The exposed face of a β-sheet poses an awkward chemical problem for a binder. At this site, threonines, asparagines and charged side chains lie among a few hydrophobic ones, so a partner has to cover the greasy patches while compensating polar groups for the water it displaces. The target is a lipocalin-like domain-containing protein from Flavobacteriaceae, and the binder is a helical miniprotein of 94 residues. All structures and effects described here are predicted, and none rests on a binding measurement.

Target sequence: MKKLFLTSICILSLAACGSLDTKSQSGLKGDWIITKVSYPGSEYIKVTSFDMADSKCLEGSSWKFIPNNNKGTLSIAKTGCPSFSSPIVWTVTKEGNFTLKITEGEKAKRVTHGYFLKMRNQSESSFQLIDNVEVGGKNVEVVYQFQKI

Starting binder sequence: QEKERARRYIKQFLQQLNEFIEEIKNKELSDEQAINYFEFIMDILRDIKRDPELQSVMNEEEKREIEEAIKELYKLLSKRSPELKKEVERIISQ

Here is the predicted structure of the unmutated complex.
């Protein structure tokens, strides 16, 4: 009982998590869907997102962000695409630098890299994540449009 | 291609480190936010240290820059409170 109470006290000193007040992090709290994946100026490219699926497979994917501990989940269930779900870990700075790690369950089966994205156009109900990738020696923006559910 | 992606990853990580330091200096992060970010940064650094491709693309200047950034983060966070110092030391020792 004292261990649980001491753990709760330590968690409460760190666990003002749900009360952290940055616009970028706190504004992402909740459930979101990617409504569109686009490639401004490069509409005919084929891009694999996050080493897991064709980027168009992320349209309709469900995302949950939990700012109090920087965790969440992602789920892909689009017809014609691989079915996939994973816990995520993420951060975002006030300059809009968003970092994502997809952990594939409780333990990584292999070393996985984080993904560095830009967040833009954040509002109460929407935002964009932008990945700059190189395809055939050309830099391409992949834009993920998020909408709050 | 793979080498260019790995180099971009290292540059973006360094950018994130620098922005995190500035947010701490400007007192834009609470203790809780700061420790969560620090833990995430250290987890990414651990991934970098384990990955031969990422190690192979880092030059000595980048390695030094990372080391100096972590030292500065330790100093800035440790000064905030004894509780935060304990958490930072726990995370570093993982």
């Amino acid at each position: 009982m004292k261990k649980l109470f001491l753990t709760s006290i330590c968690i409460l000193s760190l666990a003002a998590c749900g009360s952290l007040d940055t616009k970028s992090q706190s504004g992402l709290k909740g459930d979101w869907i990617i409504t569109k994946v686009s490639y401004p100026g490069s509409e005919y490219i084929k891009v694999t997102s996050f080493d897991m699926a064709d980027s168009k497979c992320l349209e309709g994917s469900s995302w949950k962000f939990i700012p109090n501990n920087n965790k969440g989940t992602l789920s892909i269930a689009k017809t014609g695409c691989p079915s996939f779900s994973s816990p995520i870990v993420w951060t975002v700075t006030k300059e809009g630098n968003f970092t994502l790690k997809i952990t594939e369950g409780e333990k990584a089966k292999r070393v996985t890299h984080g993904y560095f994205l830009k967040m833009r156009n954040q509002s109460e109900s929407s935002f964009q994540l932008i990945d700059n990738v190189e395809v055939g020696g050309k830099n391409v923006e992949v834009v993920y449009q998020f909408q709050k559910i | 291609q793979e080498k260019e992606r790995a180099r971009r990853y290292i540059k973006q990580f360094l950018q994130q480190l620098n922005e995190f330091i500035e947010e701490i200096k400007n007192k834009e992060l609470s203790d809780e936010q700061a420790i969560n970010y620090f833990e995430f940064i250290m987890d990414i650094l651990r991934d970098i240290k384990r990955d031969p491709e990422l190690q192979s693309v880092m030059n000595e200047e980048e390695k030094r820059e990372i080391e100096e950034a972590i030292k500065e983060l330790y100093k800035l966070l440790s000064k905030r409170s004894p509780e935060l110092k304990k958490e930072v030391e726990r995370i570093i020792s993982q």

The binder's first helix lies against the target's Phe116 and reaches along the sheet toward Thr93. Its second helix covers the target's Val89 and Thr91 and offers aspartates to Lys101. Each variant is built on, and compared with, the best design so far, called the template. Mutations are always in the binder.

## Variant 1: positions 12, 16 and 51

Changing Gln12 to Met, Gln16 to Thr and Asp51 to Asn together is predicted to reduce affinity. In the template's first helix, Gln12 rests on the target's Phe116, and Gln16 hydrogen-bonds to the target's Thr91 and Thr99. Asp51, in a loop, hydrogen-bonds to the target's His113. The variant has no reliable bound structure, so its new contacts are unknown, and the loss cannot be assigned to any one mutation.

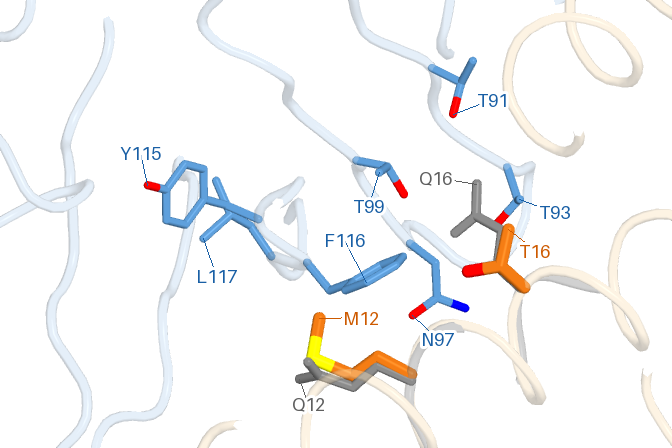
Gln16 to Thr and Gln12 to Met, overlaid on the template's pose near target Thr91, Thr99 and Phe116, with old side chains gray, new ones orange and target residues blue. Each close-up shows one of several predicted models, with close polar atoms joined by dashes; some don't hold up in repeat predictions, and the text doesn't count them.

## Variant 2: positions 35, 36 and 87

With Ile35 to Met, Asn36 to Met and Glu87 to Val, predicted binding is impaired. Of these, only Asn36 in the second helix steadily engages the target, hydrogen-bonding to the backbone of Asn68 and lying against Asn70. Methionine cannot replace that amide bond. This is a plausible cost, but the docking becomes uncertain and the other mutations may contribute.

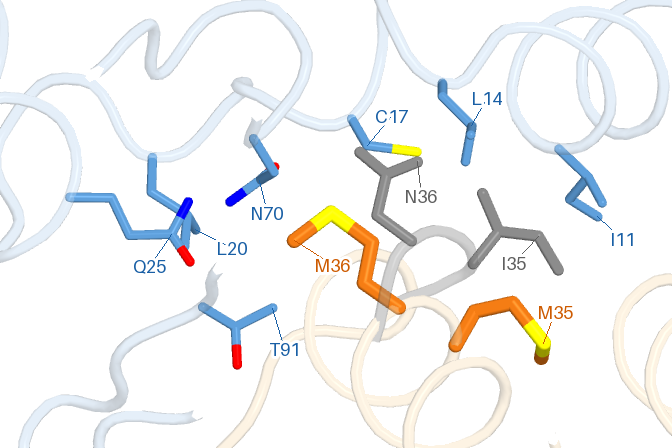
Asn36 to Met and Ile35 to Met, with target residues including Gln25, Asn70 and Thr91.

## Variant 3: position 51

On its own, Asp51 to Asn looks like a step backward in the prediction. The template's aspartate both touches and hydrogen-bonds to the target's His113, whereas the mutant finds no dependable placement. Asparagine keeps the size but removes the charge, which suggests that a carboxylate is the better partner for this histidine.

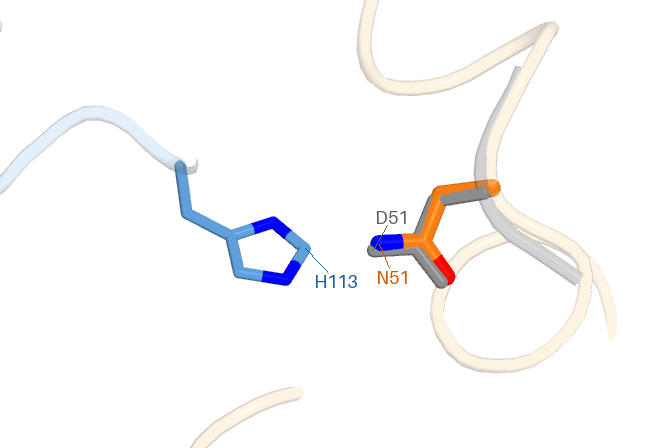
Asp51 to Asn, overlaid on the template's pose beside target His113.

## Variant 4: position 29

Here Leu29 to Gln lowers computed binding. Leu29 sits in the loop between the first two helices and has no steady contact with the target, so contacts do not explain why the complex becomes poorly defined. The leucine may help to organize the binder itself.

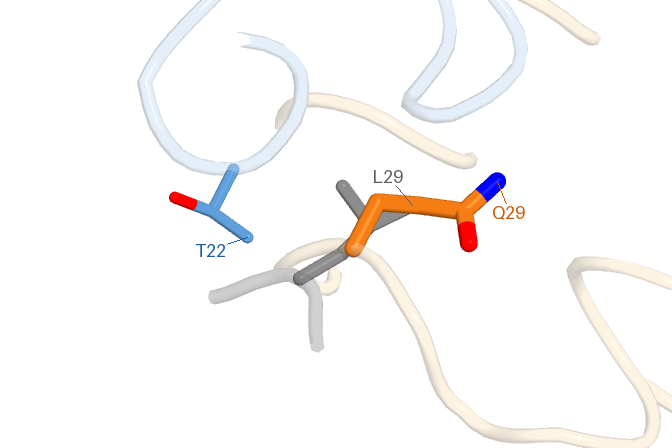
Leu29 to Gln, shown with target Thr22.

## Variant 5: position 37

The predicted effect of Tyr37 to Gln is unfavorable. From the second helix, the tyrosine lies against the target's Gln25 and Thr91 and hydrogen-bonds to Gln25 and the backbone of Val92. With glutamine, no clear binding mode emerges. A long, flexible amide may settle against Thr91 less readily, even though it can form hydrogen bonds.

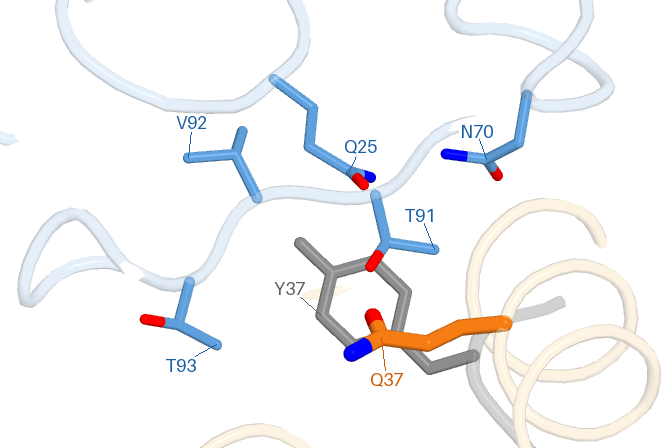
Tyr37 to Gln, near target Gln25, Thr91 and Val92.

## Variant 6: position 23

Set Glu23 to Gln against the template, and the predicted advantage goes to the template. This first-helix glutamate touches the target's Thr93 and Lys94 and hydrogen-bonds to the Lys94 backbone, but it also lies near the like-charged Glu95. Neutralizing it would remove that repulsion, yet the mutant's position on the target is left unresolved. Perhaps the carboxylate's attraction to the Lys94 region outweighs its unfavorable neighbor.

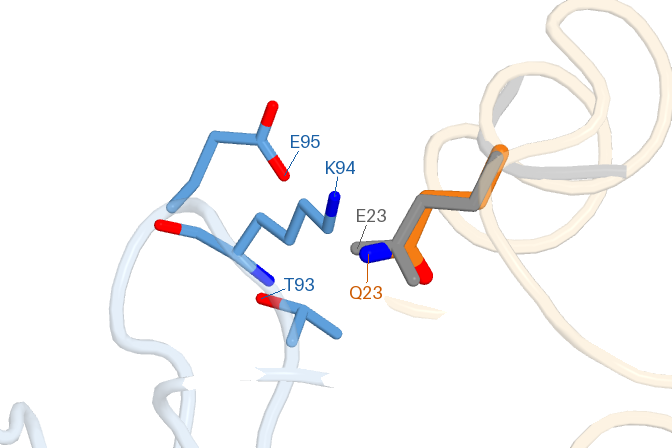
Glu23 to Gln, overlaid on the template's pose beside target Thr93, Lys94 and Glu95.

## Variant 7: position 87

The prediction marks Glu87 to Leu as affinity-reducing. Glu87 belongs to the fifth helix and makes no lasting contact with the target, and the leucine variant cannot be placed with confidence. The interface offers no explanation for this result.

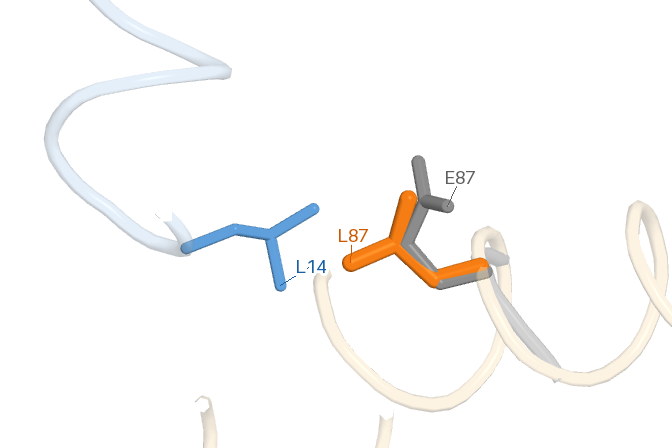
Glu87 to Leu, overlaid on the template's pose with target Leu14.

## Variant 8: positions 8, 9 and 32

Under Arg8 to Lys, Tyr9 to Trp and Glu32 to Lys, binding is expected to suffer. Arg8 only grazes the target's Asn132, as Glu32 does Asn68. Tyr9, in the first helix, is more deeply involved, covering the target's His113, Gly114 and Phe116 and hydrogen-bonding to the Gly114 backbone. Tryptophan is bulkier and lacks the hydroxyl, so it may fit poorly, but without a trustworthy structure or a single mutant this remains a guess.

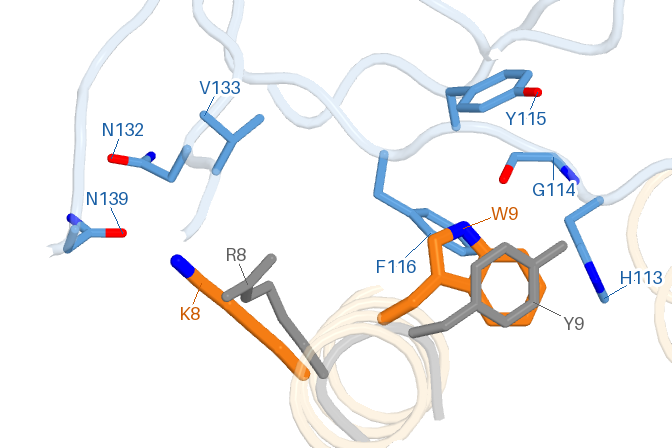
Tyr9 to Trp and Arg8 to Lys, overlaid on the template's pose near target His113, Gly114, Phe116 and Asn132.

## Variant 9: positions 8, 19 and 32

The mutant combining Arg8 to His, Glu19 to Ala and Glu32 to Ser looks like a setback in the model. Positions 8 and 32 are peripheral in the template, while Glu19 hydrogen-bonds from the first helix to the target's Thr93 and Asn97. Alanine removes a like-charge encounter with the target's Glu95 but cannot make those bonds. That trade may be a poor one, although the mutations are not separated and the bound arrangement is uncertain.

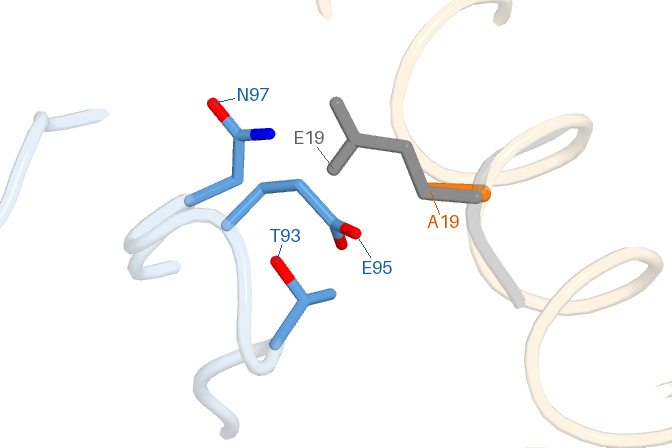
Glu19 to Ala, overlaid on the template's pose beside target Thr93, Glu95 and Asn97.

## Variant 10: position 13

In this variant, Phe13 to Ile weakens predicted binding. The first-helix phenylalanine sits against the target's Phe116, and no convincing complex forms with isoleucine. Both side chains are hydrophobic, so the reach or flat face of the ring probably matters here.

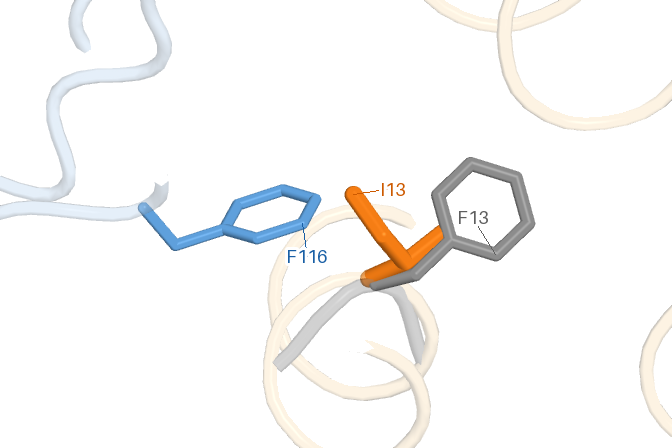
Phe13 to Ile, overlaid on the template's pose beside target Phe116.

## Variant 11: positions 1, 16 and 37

The combined effect of Gln1 to Ser, Gln16 to Val and Tyr37 to His is predicted to be strongly favorable. The N-terminal residue, previously without a steady partner, now makes a backbone hydrogen bond to the target's Glu134. Val16 gives up glutamine's bonds to Thr91 and Thr99 and joins the cluster around the target's Phe116. His37 stays against Thr91 without tyrosine's hydrogen bonds, and the binder's Tyr9 loses touch with His113.

Extra hydrophobic cover for Phe116 and a more compact ring beside Thr91 are both reasonable explanations, but neither is tested alone. All three mutations pass into the new template.

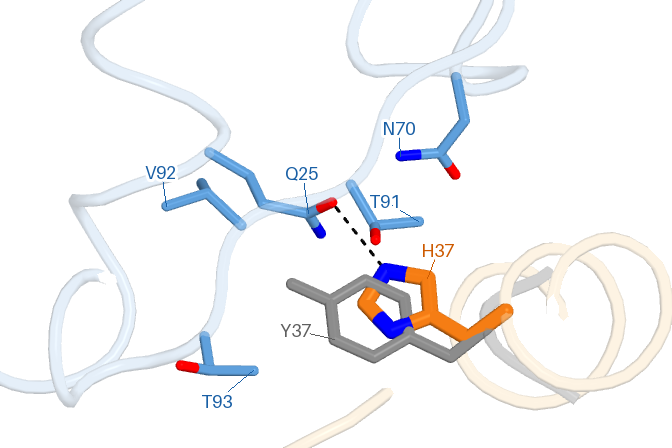
Tyr37 to His, near target Gln25, Thr91 and Val92.

## Variant 12: position 33

Comparing Gln33 to Phe with the template gives the template a large predicted advantage. Gln33, in the second helix, just brushes the target's Gln25, whereas phenylalanine presses on Gln25, Thr91 and Val92, and the binder shifts. Its Tyr9 regains His113 and its Asn36 bonds to Asn70. However, Ser1 loses Glu134, Glu19 loses Thr93, and Glu28 moves close to the target's like-charged Glu95. The ring appears to act as a wedge, gaining local contact at the expense of the overall fit.

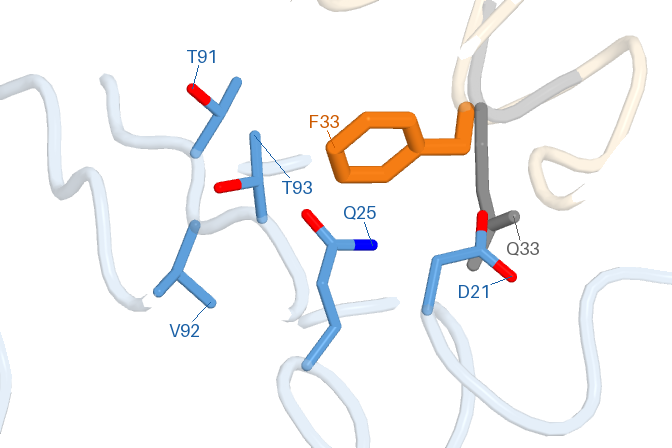
Gln33 to Phe, with the old binder overlaid on the new pose near target Gln25, Thr91 and Val92.

## Variant 13: position 12

Gln12 to Tyr is classed as sharply affinity-reducing in the prediction. Glutamine lies against the target's Phe116, and an aromatic replacement might seem a natural partner, but the complex loses its well-defined arrangement. With the binder's Tyr9, Phe13 and Val16 already around Phe116, there may be no room for another ring.

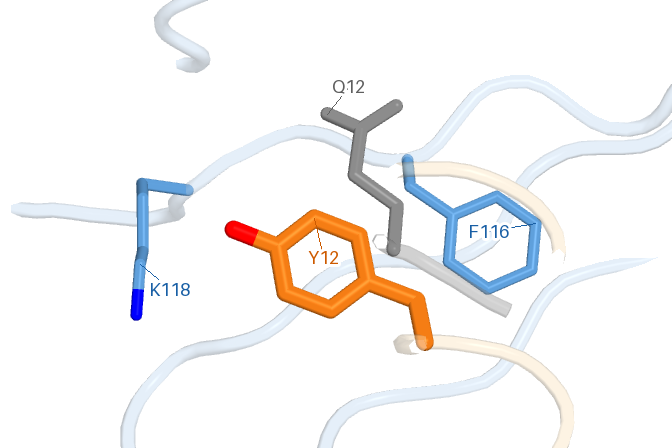
Gln12 to Tyr, beside target Phe116 and Lys118.

## Variant 14: position 40

With Phe40 to Ile, computed binding is greatly improved. The second-helix phenylalanine spreads across the target's Val89, Trp90, Thr91, Thr99, Leu100 and Lys101. Isoleucine keeps only to Val89 and Trp90, and the salt bridge between the binder's Asp43 and the target's Lys101 disappears. The shrinking footprint does not itself explain the gain, though a smaller hydrophobic group may let the helix sit more comfortably on the sheet. Ile40 is carried forward.

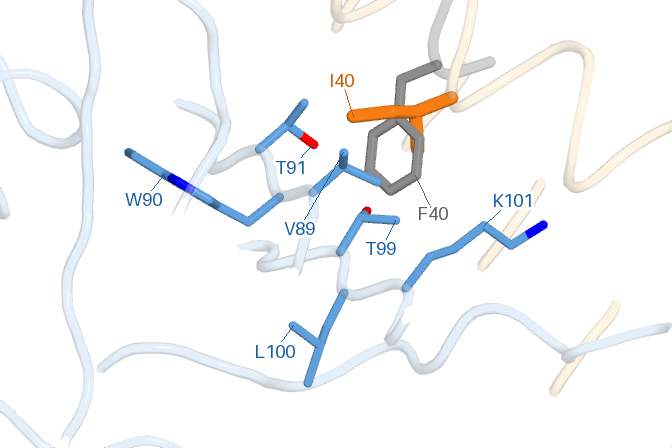
Phe40 to Ile, with target Val89, Trp90, Thr91, Thr99 and Lys101.

## Variant 15: position 41

The Ile41 to Tyr mutant looks like an improvement in the model. Isoleucine at this second-helix position has no steady target contact. Tyrosine reaches the target's Thr91 and Thr99 and hydrogen-bonds to Thr91. A ring tipped with a hydroxyl plausibly suits threonines, which present both methyl and hydroxyl groups. The binder's Asn36 loses a bond to the Asn69 backbone and its Ile40 leaves Trp90, but the balance is favorable, and Tyr41 joins the template.

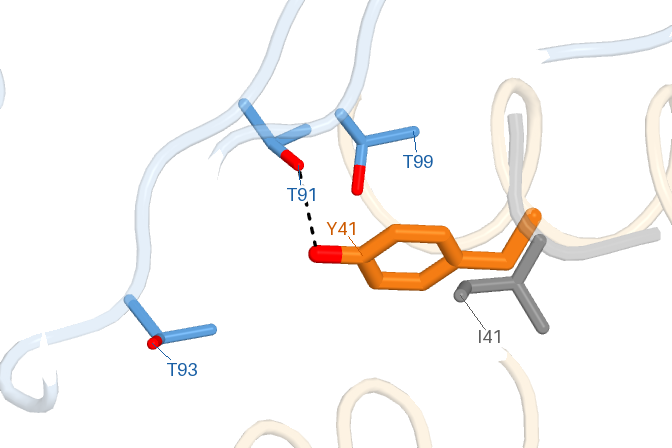
Ile41 to Tyr, near target Thr91, Thr93 and Thr99.

## Variant 16: position 37

Here His37 to Thr keeps predicted binding about steady. In the current template, histidine touches the target's Thr91 and hydrogen-bonds to Gln25. Threonine keeps the Thr91 contact and bonds to that residue instead, while the binder's Tyr41 loses its own bond there. The binder's Ile40 and Ile44 gain contact with Trp90 and Lys101, respectively. These exchanges seem to cancel, suggesting that position 37 does not need a ring in this setting. The template keeps His37.

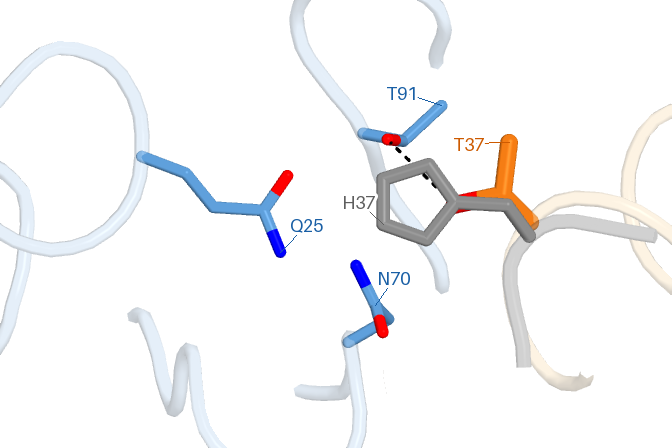
His37 to Thr, near target Gln25, Asn70 and Thr91.

## Variant 17: positions 8, 19 and 41

The joint effect of Arg8 to Tyr, Glu19 to Asn and Tyr41 to Asp is computed to be strongly unfavorable. In the template, Arg8 now hydrogen-bonds to the target's Asn139, Glu19 to Thr93 and Asn97, and Tyr41 to Thr91. The variant yields no credible docked structure. Asparagine may be too short, and aspartate puts a charge where a ring covers threonines, but the individual costs are unknown. The template stands.

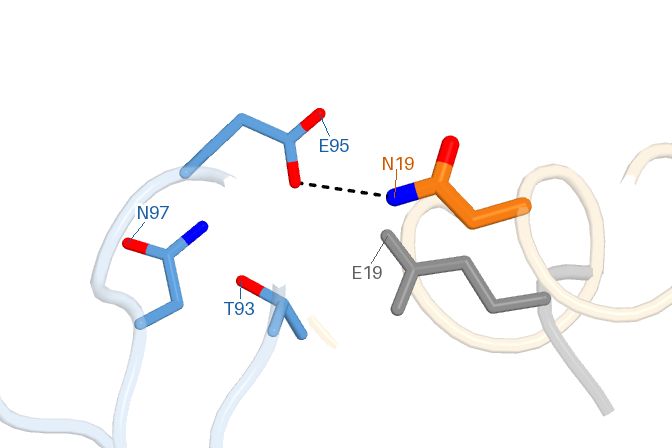
Glu19 to Asn, beside target Thr93, Glu95 and Asn97.

## The resulting design

The best design is variant 15, which carries Gln1 to Ser, Gln16 to Val, Tyr37 to His, Phe40 to Ile and Ile41 to Tyr. It is predicted to bind far better than the starting design, with a confidently modelled interface.

Final binder sequence: SEKERARRYIKQFLQVLNEFIEEIKNKELSDEQAINHFEIYMDILRDIKRDPELQSVMNEEEKREIEEAIKELYKLLSKRSPELKKEVERIISQ

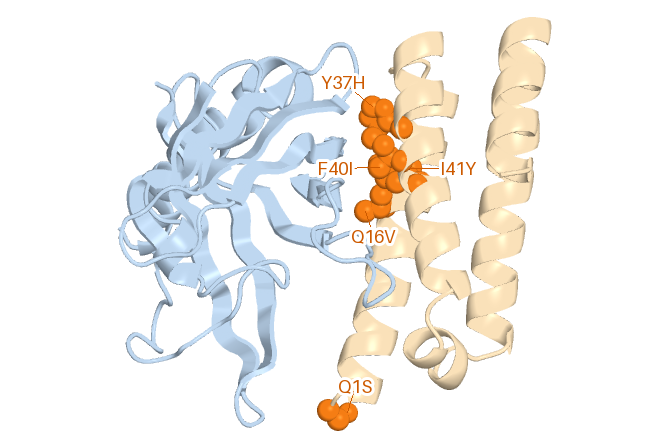
The final complex, with the target pale blue, the binder pale orange and the side chains that differ from the start shown as orange spheres.

The predictions favor a closely fitted cover for the target's Phe116, made from the binder's Tyr9, Gln12, Phe13, Val16 and Ile44, with an aromatic ring kept at position 13. Over the target's Val89, Thr91 and Thr99, they favor a compact hydrophobic residue at binder position 40, a tyrosine at 41 and a modestly sized polar residue, histidine or threonine, at 37. Single mutants support the choices at 40 and 41, while Ser1, Val16 and His37 improve on the starting residues only as a group.

Around these patches, the predictions favor keeping the binder's polar contacts: Glu19 with the target's Thr93 and Asn97, Glu23 and Glu28 with Lys94, Asn36 with the Asn68 backbone, and Asp47 with Lys101. They argue against aromatic bulk at positions 12, 33 and 40, glutamine at 37, neutralizing Glu23 or Asp51, and assuming that residues without target contacts, such as Leu29 and Glu87, are free to change. On this sheet, side chains that fit the available space fare better in the models than those that simply touch more of it.